Engineer: The target is 2-amino-4-hydroxy-6-hydroxymethyldihydropteridine diphosphokinase from Moraxella: MIHQYIIALGSNHDSQMSFKIALDELKSWGDVDLSSVIIGKDFTGKTELIYHNAVMMIKLYKPMNYDKFNGVLKNIETQCGREQNNLKKDSLKKVAILKVPMDLDILAYYENDEWCIIKKRLPFKNHEKTGLIEIAPFLLMKPYS

The starting design is a 63-residue minibinder: MRELVDAYIRRMFAARDVLDLIDIFEEALRALLRRRGEPGFKEYSARVFREPKRALKERFGYG

Structure prediction before any mutation:
């Protein structure tokens, strides 16, 4: 049974609104601890868009397995895209192809008295490491053991 | 182990930028793992985990 997750949040479009929506929704599912929001250029260098990034630990009120919690995250991502599209519908028909209202990615989960990292997320990106230093620095030791 | 950890913590507070701080922290973690099981490991590793957050706030305004 999994009741704690660490997730990465990222947004390069209407980030203030996207973070508000995501935080409000996630708070309905559990107690959240959000790192500072880091503002910077797209780490890929492919756009001039400014990214807002943070890391969150969430303690769920009721346990959820990975697939179910990931489904919750995907629904929140869709809500961020749908709500921002609705707000801009009448003024602009086009949305930039590289715009990301919100990405929510599971970095790790707590199971059987240990934190387990999603291996495809390694190595952690620099903005993820910065957030992890603030809220879960022990996670940065795990890859070295 | 005390001198090793004190030196890493001093380097954290002298970090030039956040990337430098991350590098120093990860170097400290690797050094601690090589000395696993030595007296004081639990106490000194707790300091190494706590101080980077303080350095982030004091040096770079994060937190």
């Amino acid at each position: 049974m999994i009741h704690q997750y660490i997730i990465a949040l990222g947004s390069n479009h209407d980030s203030q609104m996207s973070f508000k929506i995501a935080l409000d929704e996630l708070k309905s599912w559990g107690d959240v601890d959000l790192s500072s929001v880091i503002i910077g250029k797209d780490f890929t260098g492919k756009t001039e868009l400014i990214y807002h990034n943070a890391v969150m630990m969430i303690k769920l009120y009721k346990p959820m397995n990975y697939d179910k919690f990931n489904g919750v995250l995907k629904n929140i991502e869709t809500q961020c895209g749908r709500e921002q599209n609705n707000l801009k519908k009448d003024s602009l028909k086009k949305v930039a192809i590289l715009k990301v209202p919100m990405d929510l990615d599971i970095l790790a989960y707590y199971e059987n008295d240990e934190w387990c990292i999603i291996k495809k997320r390694l190595p952690f990106k620099n903005h993820e490491k910065t957030g992890l230093i603030e809220i879960a620095p022990f996670l940065l030791m795990k890859p070295y053991s | 182990m005390r001198e090793l950890v004190d030196a890493y913590i001093r380097r954290m507070f002298a970090a030039r930028d956040v990337l430098d701080l991350i590098d120093i922290f990860e170097e400290a973690l690797r050094a601690l793992l090589r000395r696993r099981g030595e007296p004081g490991f639990k106490e000194y590793s707790a300091r190494v985990f706590r101080e980077p957050k303080r350095a982030l706030k004091e040096r770079f305004g994060y937190g």

Where does it sit?

Analyst: Every structure and binding outcome here is computed, with nothing measured. The site is mainly a helical stretch of the target from Asn126 to Tyr144. The binder's second and third helices lie against it, and its tail reaches the target's Ser36 and Ile38. Each mutant is compared with the reference, the best design so far.

Engineer: The binder's Phe49, in helix 3, rests on the target's Pro137, Phe138 and Met141. Does Phe49Met improve binding?

Analyst: Yes, predicted binding improves greatly, and this mutant becomes the reference. Methionine touches the same residues, so the contacts alone don't explain the gain. Its flexible chain may fit this hydrophobic patch better than a rigid ring.

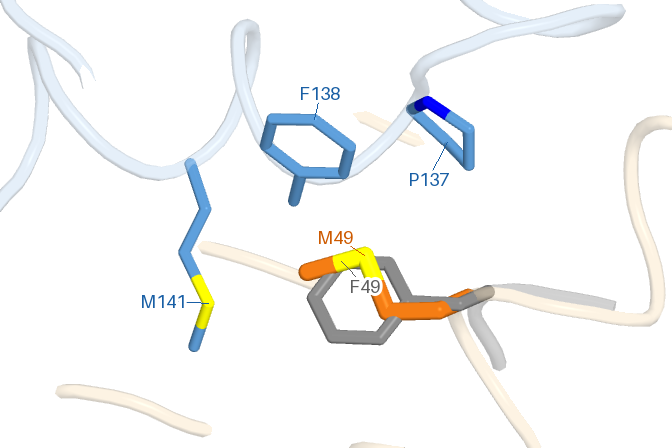
Phe49Met, with the old side chain gray, the new one orange, and the target's Pro137, Phe138 and Met141 blue. These views use one predicted model apiece and draw its polar contacts as dashes; only those that persist from model to model count as bonds in the text.

Engineer: Tyr62, in the binder's tail, lies against the target's Ser36 and Ile38. Does Tyr62His improve recognition?

Analyst: No, predicted recognition worsens, so tyrosine stays. Histidine only grazes the target's Ser36, Ile38, Thr130 and Glu134, although binder Pro52 gains contact with target Ile133. The smaller, more polar ring probably covers this spot less well.

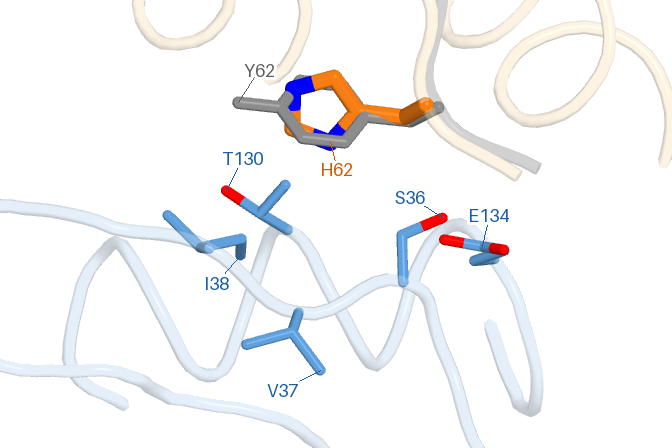
Tyr62His beside the target's Ser36, Ile38, Thr130 and Glu134.

Engineer: Arg30, in the binder's helix 2, leans on the target's Tyr144 and hydrogen-bonds to it. Does Arg30Leu reduce affinity?

Analyst: Yes, modelled affinity decreases. Leucine still touches Tyr144, but its side chain cannot make the hydrogen bond. That loss or leucine's shape could be responsible.

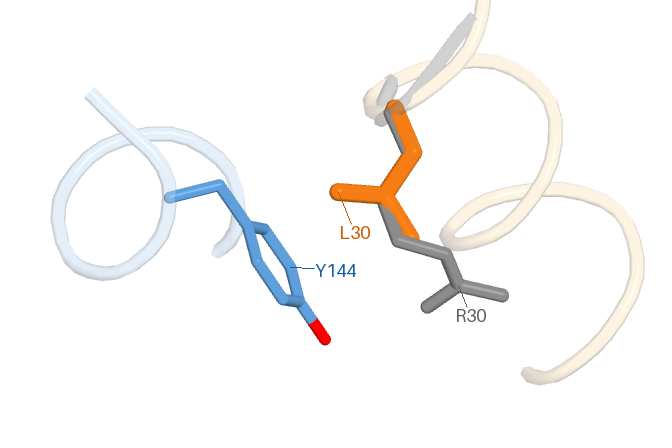
Arg30Leu beside the target's Tyr144.

Engineer: On the same helix, Glu26 contacts the target's Lys129 and Tyr144, with a salt bridge to the first and a hydrogen bond to the second. How does Glu26Asp compare with the reference?

Analyst: It is predicted to fall far short. Aspartate holds on to Tyr144 but loses Lys129, and binder Phe25 comes away from target Pro137. The charge is unchanged, so the likely problem is reach: aspartate is one methylene shorter.

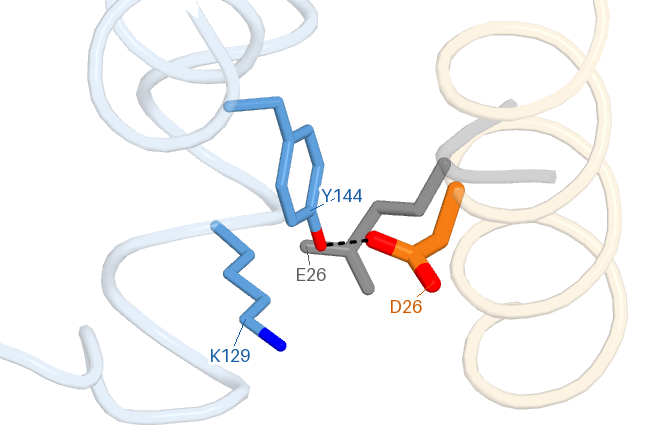
Glu26Asp with the target's Lys129 and Tyr144.

Engineer: The binder's Lys53, in helix 3, sits against the target's Glu134. Does Lys53His improve binding?

Analyst: No, computed binding declines. Histidine still meets Glu134, and binder Pro52 settles onto target Ile133. Histidine is mostly uncharged, so it may give up an attraction to the glutamate, though the lysine shows no salt bridge.

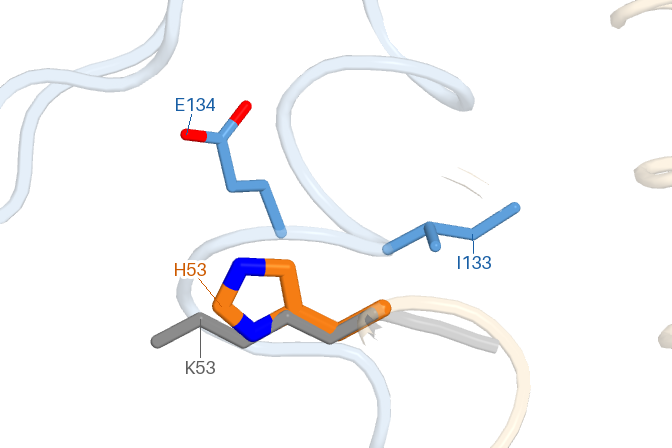
Lys53His near the target's Ile133 and Glu134.

Engineer: Does Lys53Ile, replacing that same neighbour of target Glu134, give better recognition?

Analyst: No, predicted recognition worsens sharply. Isoleucine touches Glu134, and the binder's Ile22 and Tyr62 pick up target Thr130. A branched hydrocarbon is probably a poor substitute for a positive charge beside an acid.

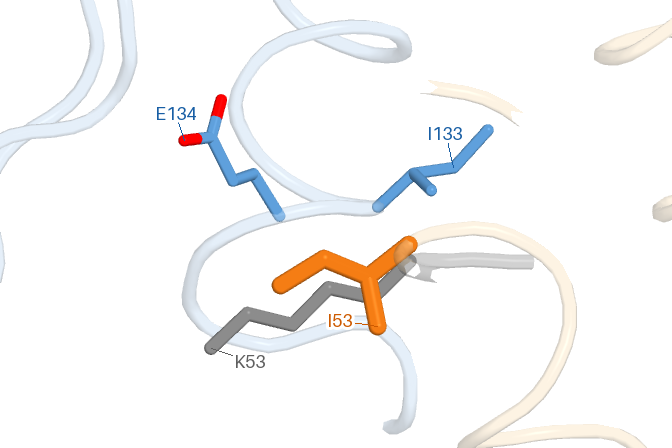
Lys53Ile near the target's Ile133 and Glu134.

Engineer: Leu33, in the binder's helix 2, covers the target's Met141 and Tyr144. Does Leu33Glu lower affinity?

Analyst: Yes, affinity is expected to drop. Glutamate touches the target's Tyr144 and Ser145 but leaves Met141, and binder Arg30 loses its hydrogen bond to Tyr144. A charged group seems ill suited to this nonpolar surface.

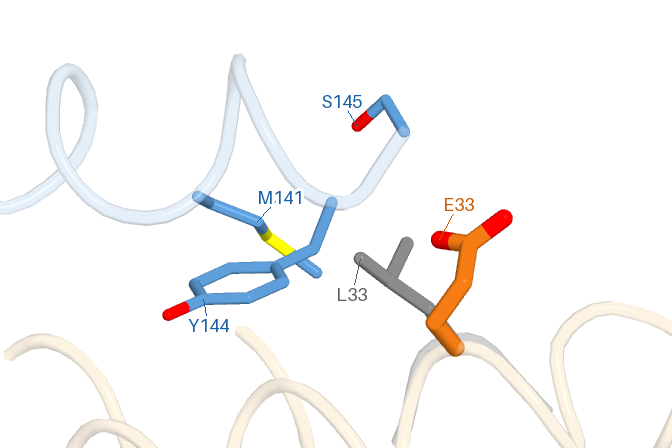
Leu33Glu with the target's Met141, Tyr144 and Ser145.

Engineer: Asp6, in the binder's helix 1, has no lasting contact with the target. How does Asp6Glu compare?

Analyst: It closely matches the reference in predicted affinity and is not kept. Glutamate makes no steady contact either, as one might expect of a conservative substitution away from the interface.

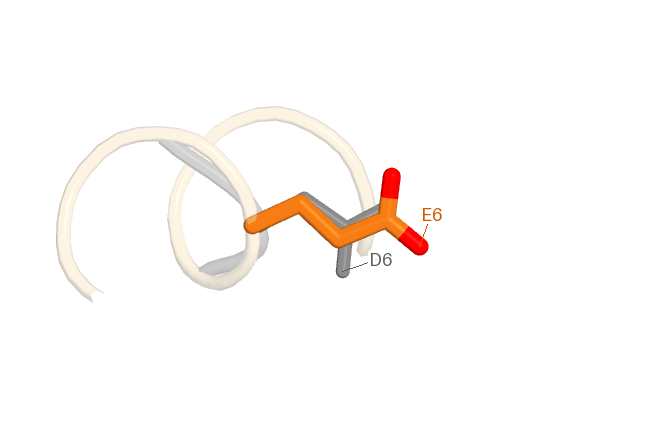
Asp6Glu, with no target residue near enough to be drawn.

Engineer: The binder's Pro52, in helix 3, just brushes the target's Ile133. Does Pro52Lys improve binding?

Analyst: No, predicted binding declines steeply. The mutant has no reliable placement on the target, so its contacts cannot be read. There may be too little room here for a long, charged side chain.

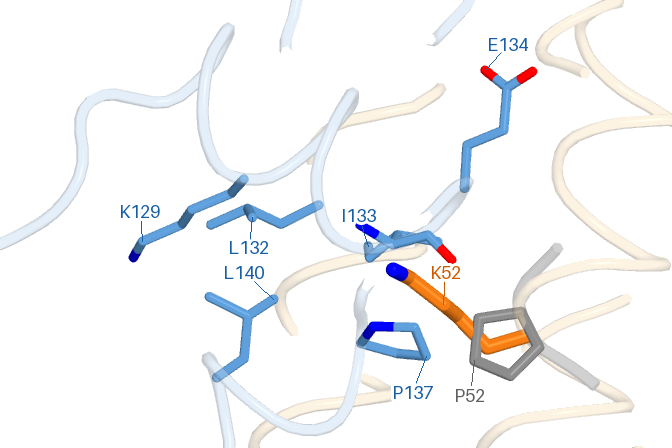
Pro52Lys laid onto the earlier design's pose, with target residues including Lys129, Ile133, Pro137 and Leu140.

Engineer: Does Pro52Ala, at that same light contact with target Ile133, improve recognition?

Analyst: Yes, modelled recognition improves greatly, and Ala52 joins Met49 in the reference. Alanine also only brushes Ile133, while binder Phe41 gains contact with target Met141. Alanine stays small and restores the backbone NH that proline lacks, which may let helix 3 sit better.

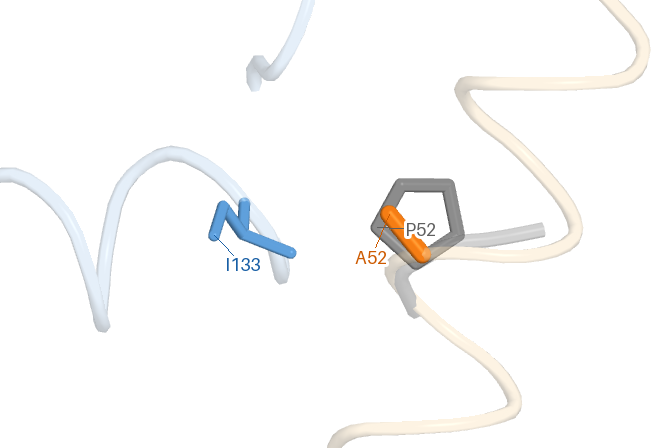
Pro52Ala beside the target's Ile133.

Engineer: Ile22, in the binder's helix 2, presses against the target's Lys129. Does Ile22Glu reduce affinity?

Analyst: Yes, computed affinity decreases sharply, and no trustworthy binding arrangement emerges. An acid beside lysine might look attractive, but isoleucine probably uses the lysine's hydrocarbon stem, where burying a charge would be costly.

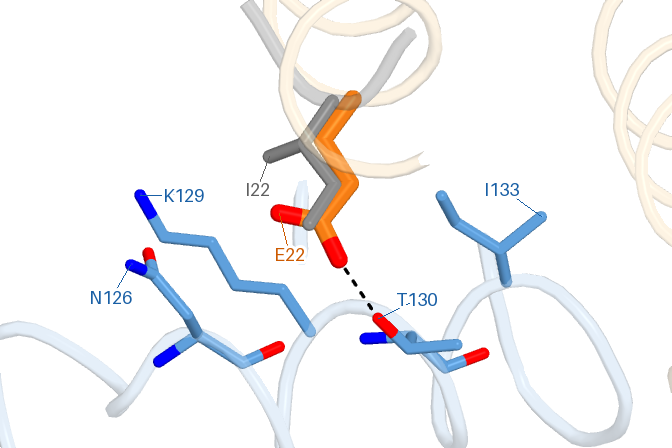
Ile22Glu with the target's Asn126, Lys129, Thr130 and Ile133.

Engineer: One turn earlier, the binder's Leu19 touches the target's Asn126. How does Leu19Ser fare against the reference?

Analyst: The two are closely matched in the predictions, and leucine stays. Serine hydrogen-bonds to Asn126, which binder Ile22 now touches too. These contacts seem to make up for the lost packing.

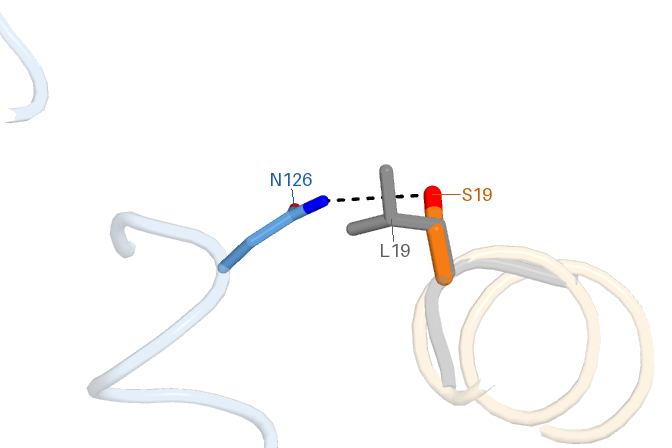
Leu19Ser beside the target's Asn126.

Engineer: Back in the binder's tail, Tyr62 still lies on the target's Ser36 and Ile38. Does Tyr62Phe improve binding?

Analyst: No, predicted binding is on a par, and the reference stands. Phenylalanine keeps both contacts. Taken with the histidine mutant, this suggests that the larger, nonpolar ring matters and the hydroxyl is dispensable.

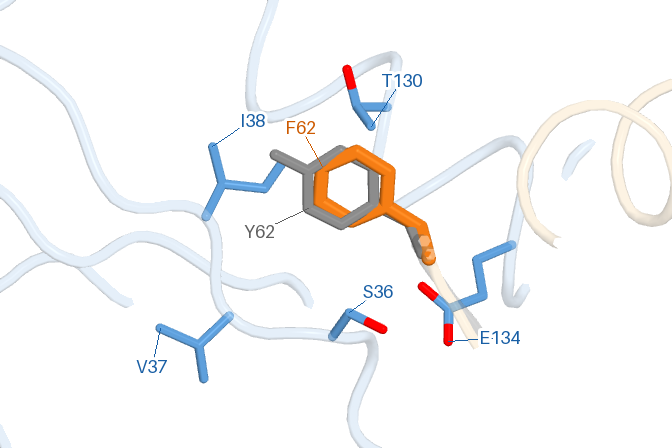
Tyr62Phe beside the target's Ser36, Val37 and Ile38.

Engineer: The binder's Arg30 still has its packing and hydrogen bond with target Tyr144. Does Arg30Ile improve recognition?

Analyst: No, modelled recognition is essentially unaffected, and arginine stays. Isoleucine rests on Tyr144 without the hydrogen bond, just as leucine does, so that bond looks nonessential. The contacts don't explain why only leucine suffers. Shape may matter, or the presence of Ala52 in this binder.

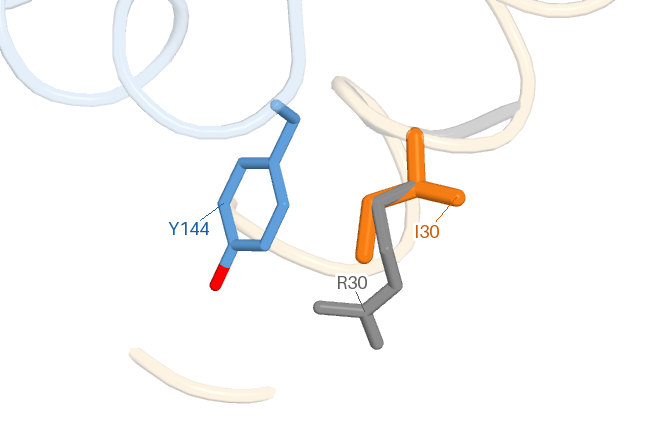
Arg30Ile beside the target's Tyr144.

Engineer: The binder's Glu26 pairs with target Lys129 and hydrogen-bonds to target Tyr144. Does Glu26Lys weaken affinity?

Analyst: Yes, predicted affinity falls a long way, and the binder cannot be placed with confidence. Reversing the charge probably turns attraction to Lys129 into repulsion. Together with the aspartate mutant, this suggests that both charge and length count.

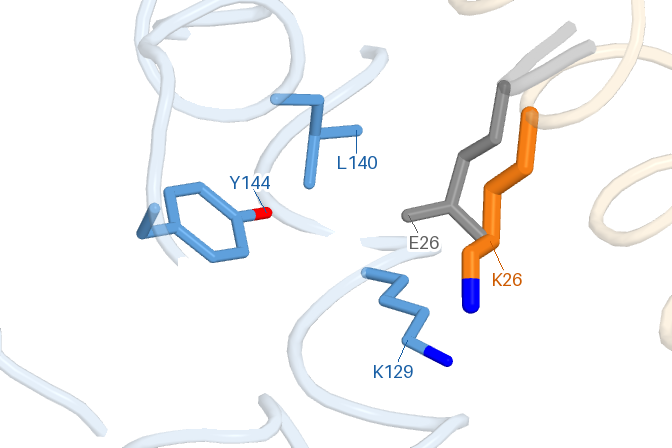
Glu26Lys with the target's Lys129, Leu140 and Tyr144.

Engineer: How does Lys53Leu, at the binder's contact with target Glu134, compare with the reference?

Analyst: Its computed affinity falls short. Leucine keeps that contact, but binder Leu56 loses its own with Glu134, and binder Tyr62 trades target Ser36 for Thr130, which binder Ile22 also picks up. Removing the positive charge is again a plausible cause.

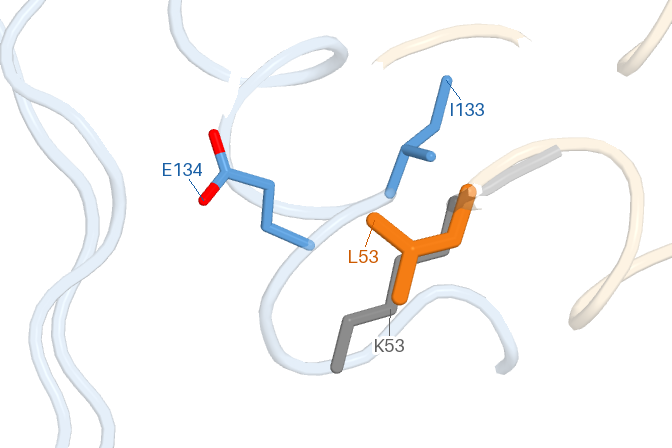
Lys53Leu near the target's Ile133 and Glu134.

Engineer: Lys53Tyr puts an aromatic ring in place of that lysine by target Glu134. Is binding improved?

Analyst: No, predicted binding declines greatly. Tyrosine touches Glu134 and binder Tyr62 gains target Thr130, but the binder's Val18, Phe41 and Leu56 lose the target's Thr130, Met141 and Glu134, respectively. Bulk may add to the cost of the missing charge. Histidine, isoleucine, leucine and tyrosine all reach Glu134, so touching it appears not to be enough.

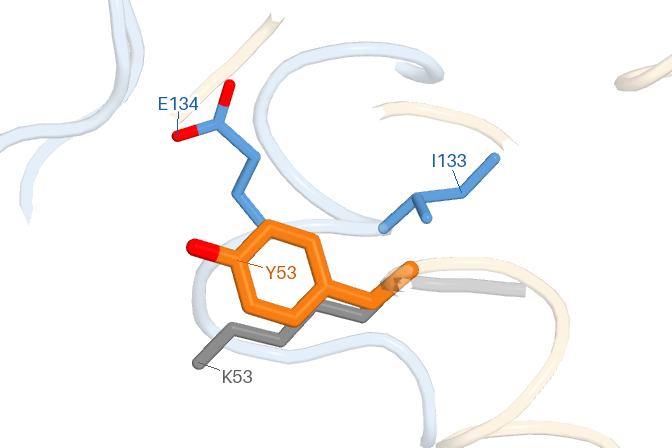
Lys53Tyr near the target's Ile133 and Glu134.

Engineer: The binder's Ile22 rests on target Lys129. Does Ile22Trp confer better recognition?

Analyst: No, modelled recognition is much worse. Tryptophan spreads over the target's Asn126, Lys129, Thr130, Ile133 and Leu140, and the binder's Lys53 and Tyr62 gain the target's Ile133 and Thr130, respectively. However, binder Val18 loses its packing against Thr130, binder Phe25 against Pro137, and binder Glu26 against Lys129. The large ring probably makes its contacts by displacing its neighbours.

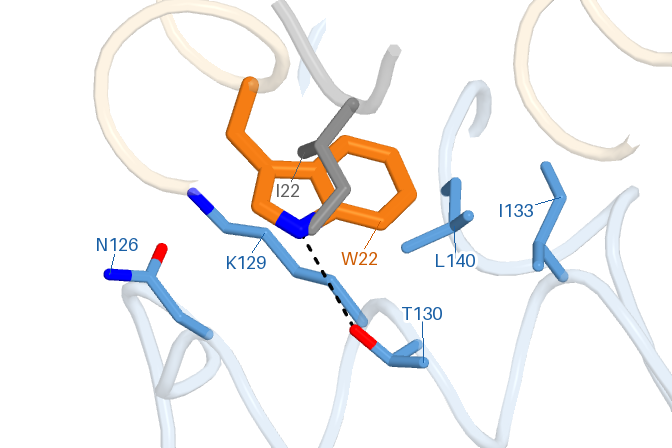
Ile22Trp among the target's Asn126, Lys129, Thr130, Ile133 and Leu140.

Engineer: The binder's Leu19 lies against target Asn126. Does Leu19Asn reduce affinity?

Analyst: No, predicted affinity holds steady, and the reference is unchanged. Like serine, asparagine hydrogen-bonds to Asn126, and binder Ile22 gains contact there too. This polar target residue seems to accept either packing or a hydrogen bond.

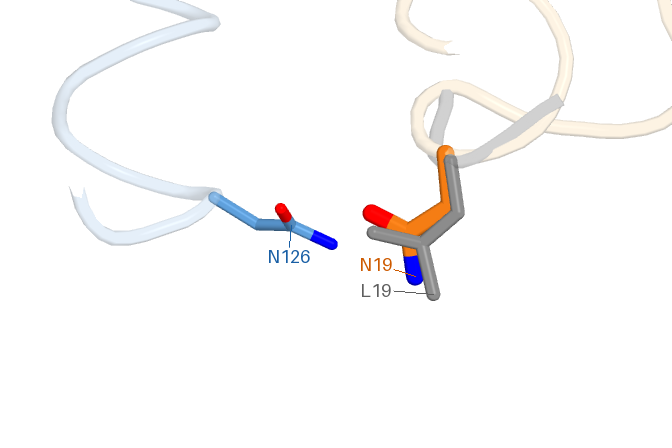
Leu19Asn beside the target's Asn126.

Engineer: Which design comes out best overall?

Analyst: The one carrying Phe49Met and Pro52Ala. It is predicted to bind far better than the start, and its interface is modelled with confidence: MRELVDAYIRRMFAARDVLDLIDIFEEALRALLRRRGEPGFKEYSARVMREAKRALKERFGYG

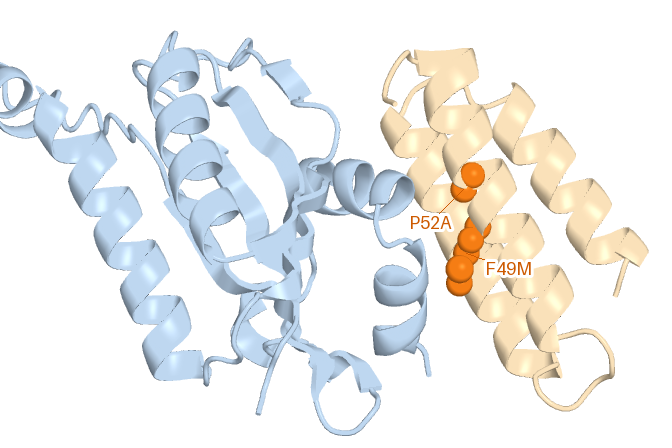
The whole final complex, with the target pale blue, the binder pale orange, and the side chains from Phe49Met and Pro52Ala as orange spheres.

Engineer: What does this target want from a binder?

Analyst: The predictions favor nonpolar cover for the target's Ile133, Pro137, Phe138, Leu140 and Met141, supplied by the binder's Phe25, Leu29, Leu33, Phe41, Met49 and Leu56. In helix 3, they prefer flexible methionine to phenylalanine at 49, and small, helix-friendly alanine to proline or lysine at 52.

Around that patch, they favor a glutamate at binder position 26, long enough to reach target Lys129, and a lysine at 53 beside target Glu134. Binder position 22 does best with isoleucine among the residues tried, and 62 with tyrosine or phenylalanine against the target's Ser36 and Ile38. There is more freedom at binder position 19, which takes leucine, serine or asparagine, and some at 30, where isoleucine is tolerated although leucine fares worse in an earlier design.

The binder substitutions to avoid, by these predictions, are an acid at 22 or 33, a bulky ring at 22, a shorter or positive side chain at 26, an uncharged one at 53, and histidine at 62. Fit and charge appear to matter more than how much of the target a single side chain touches.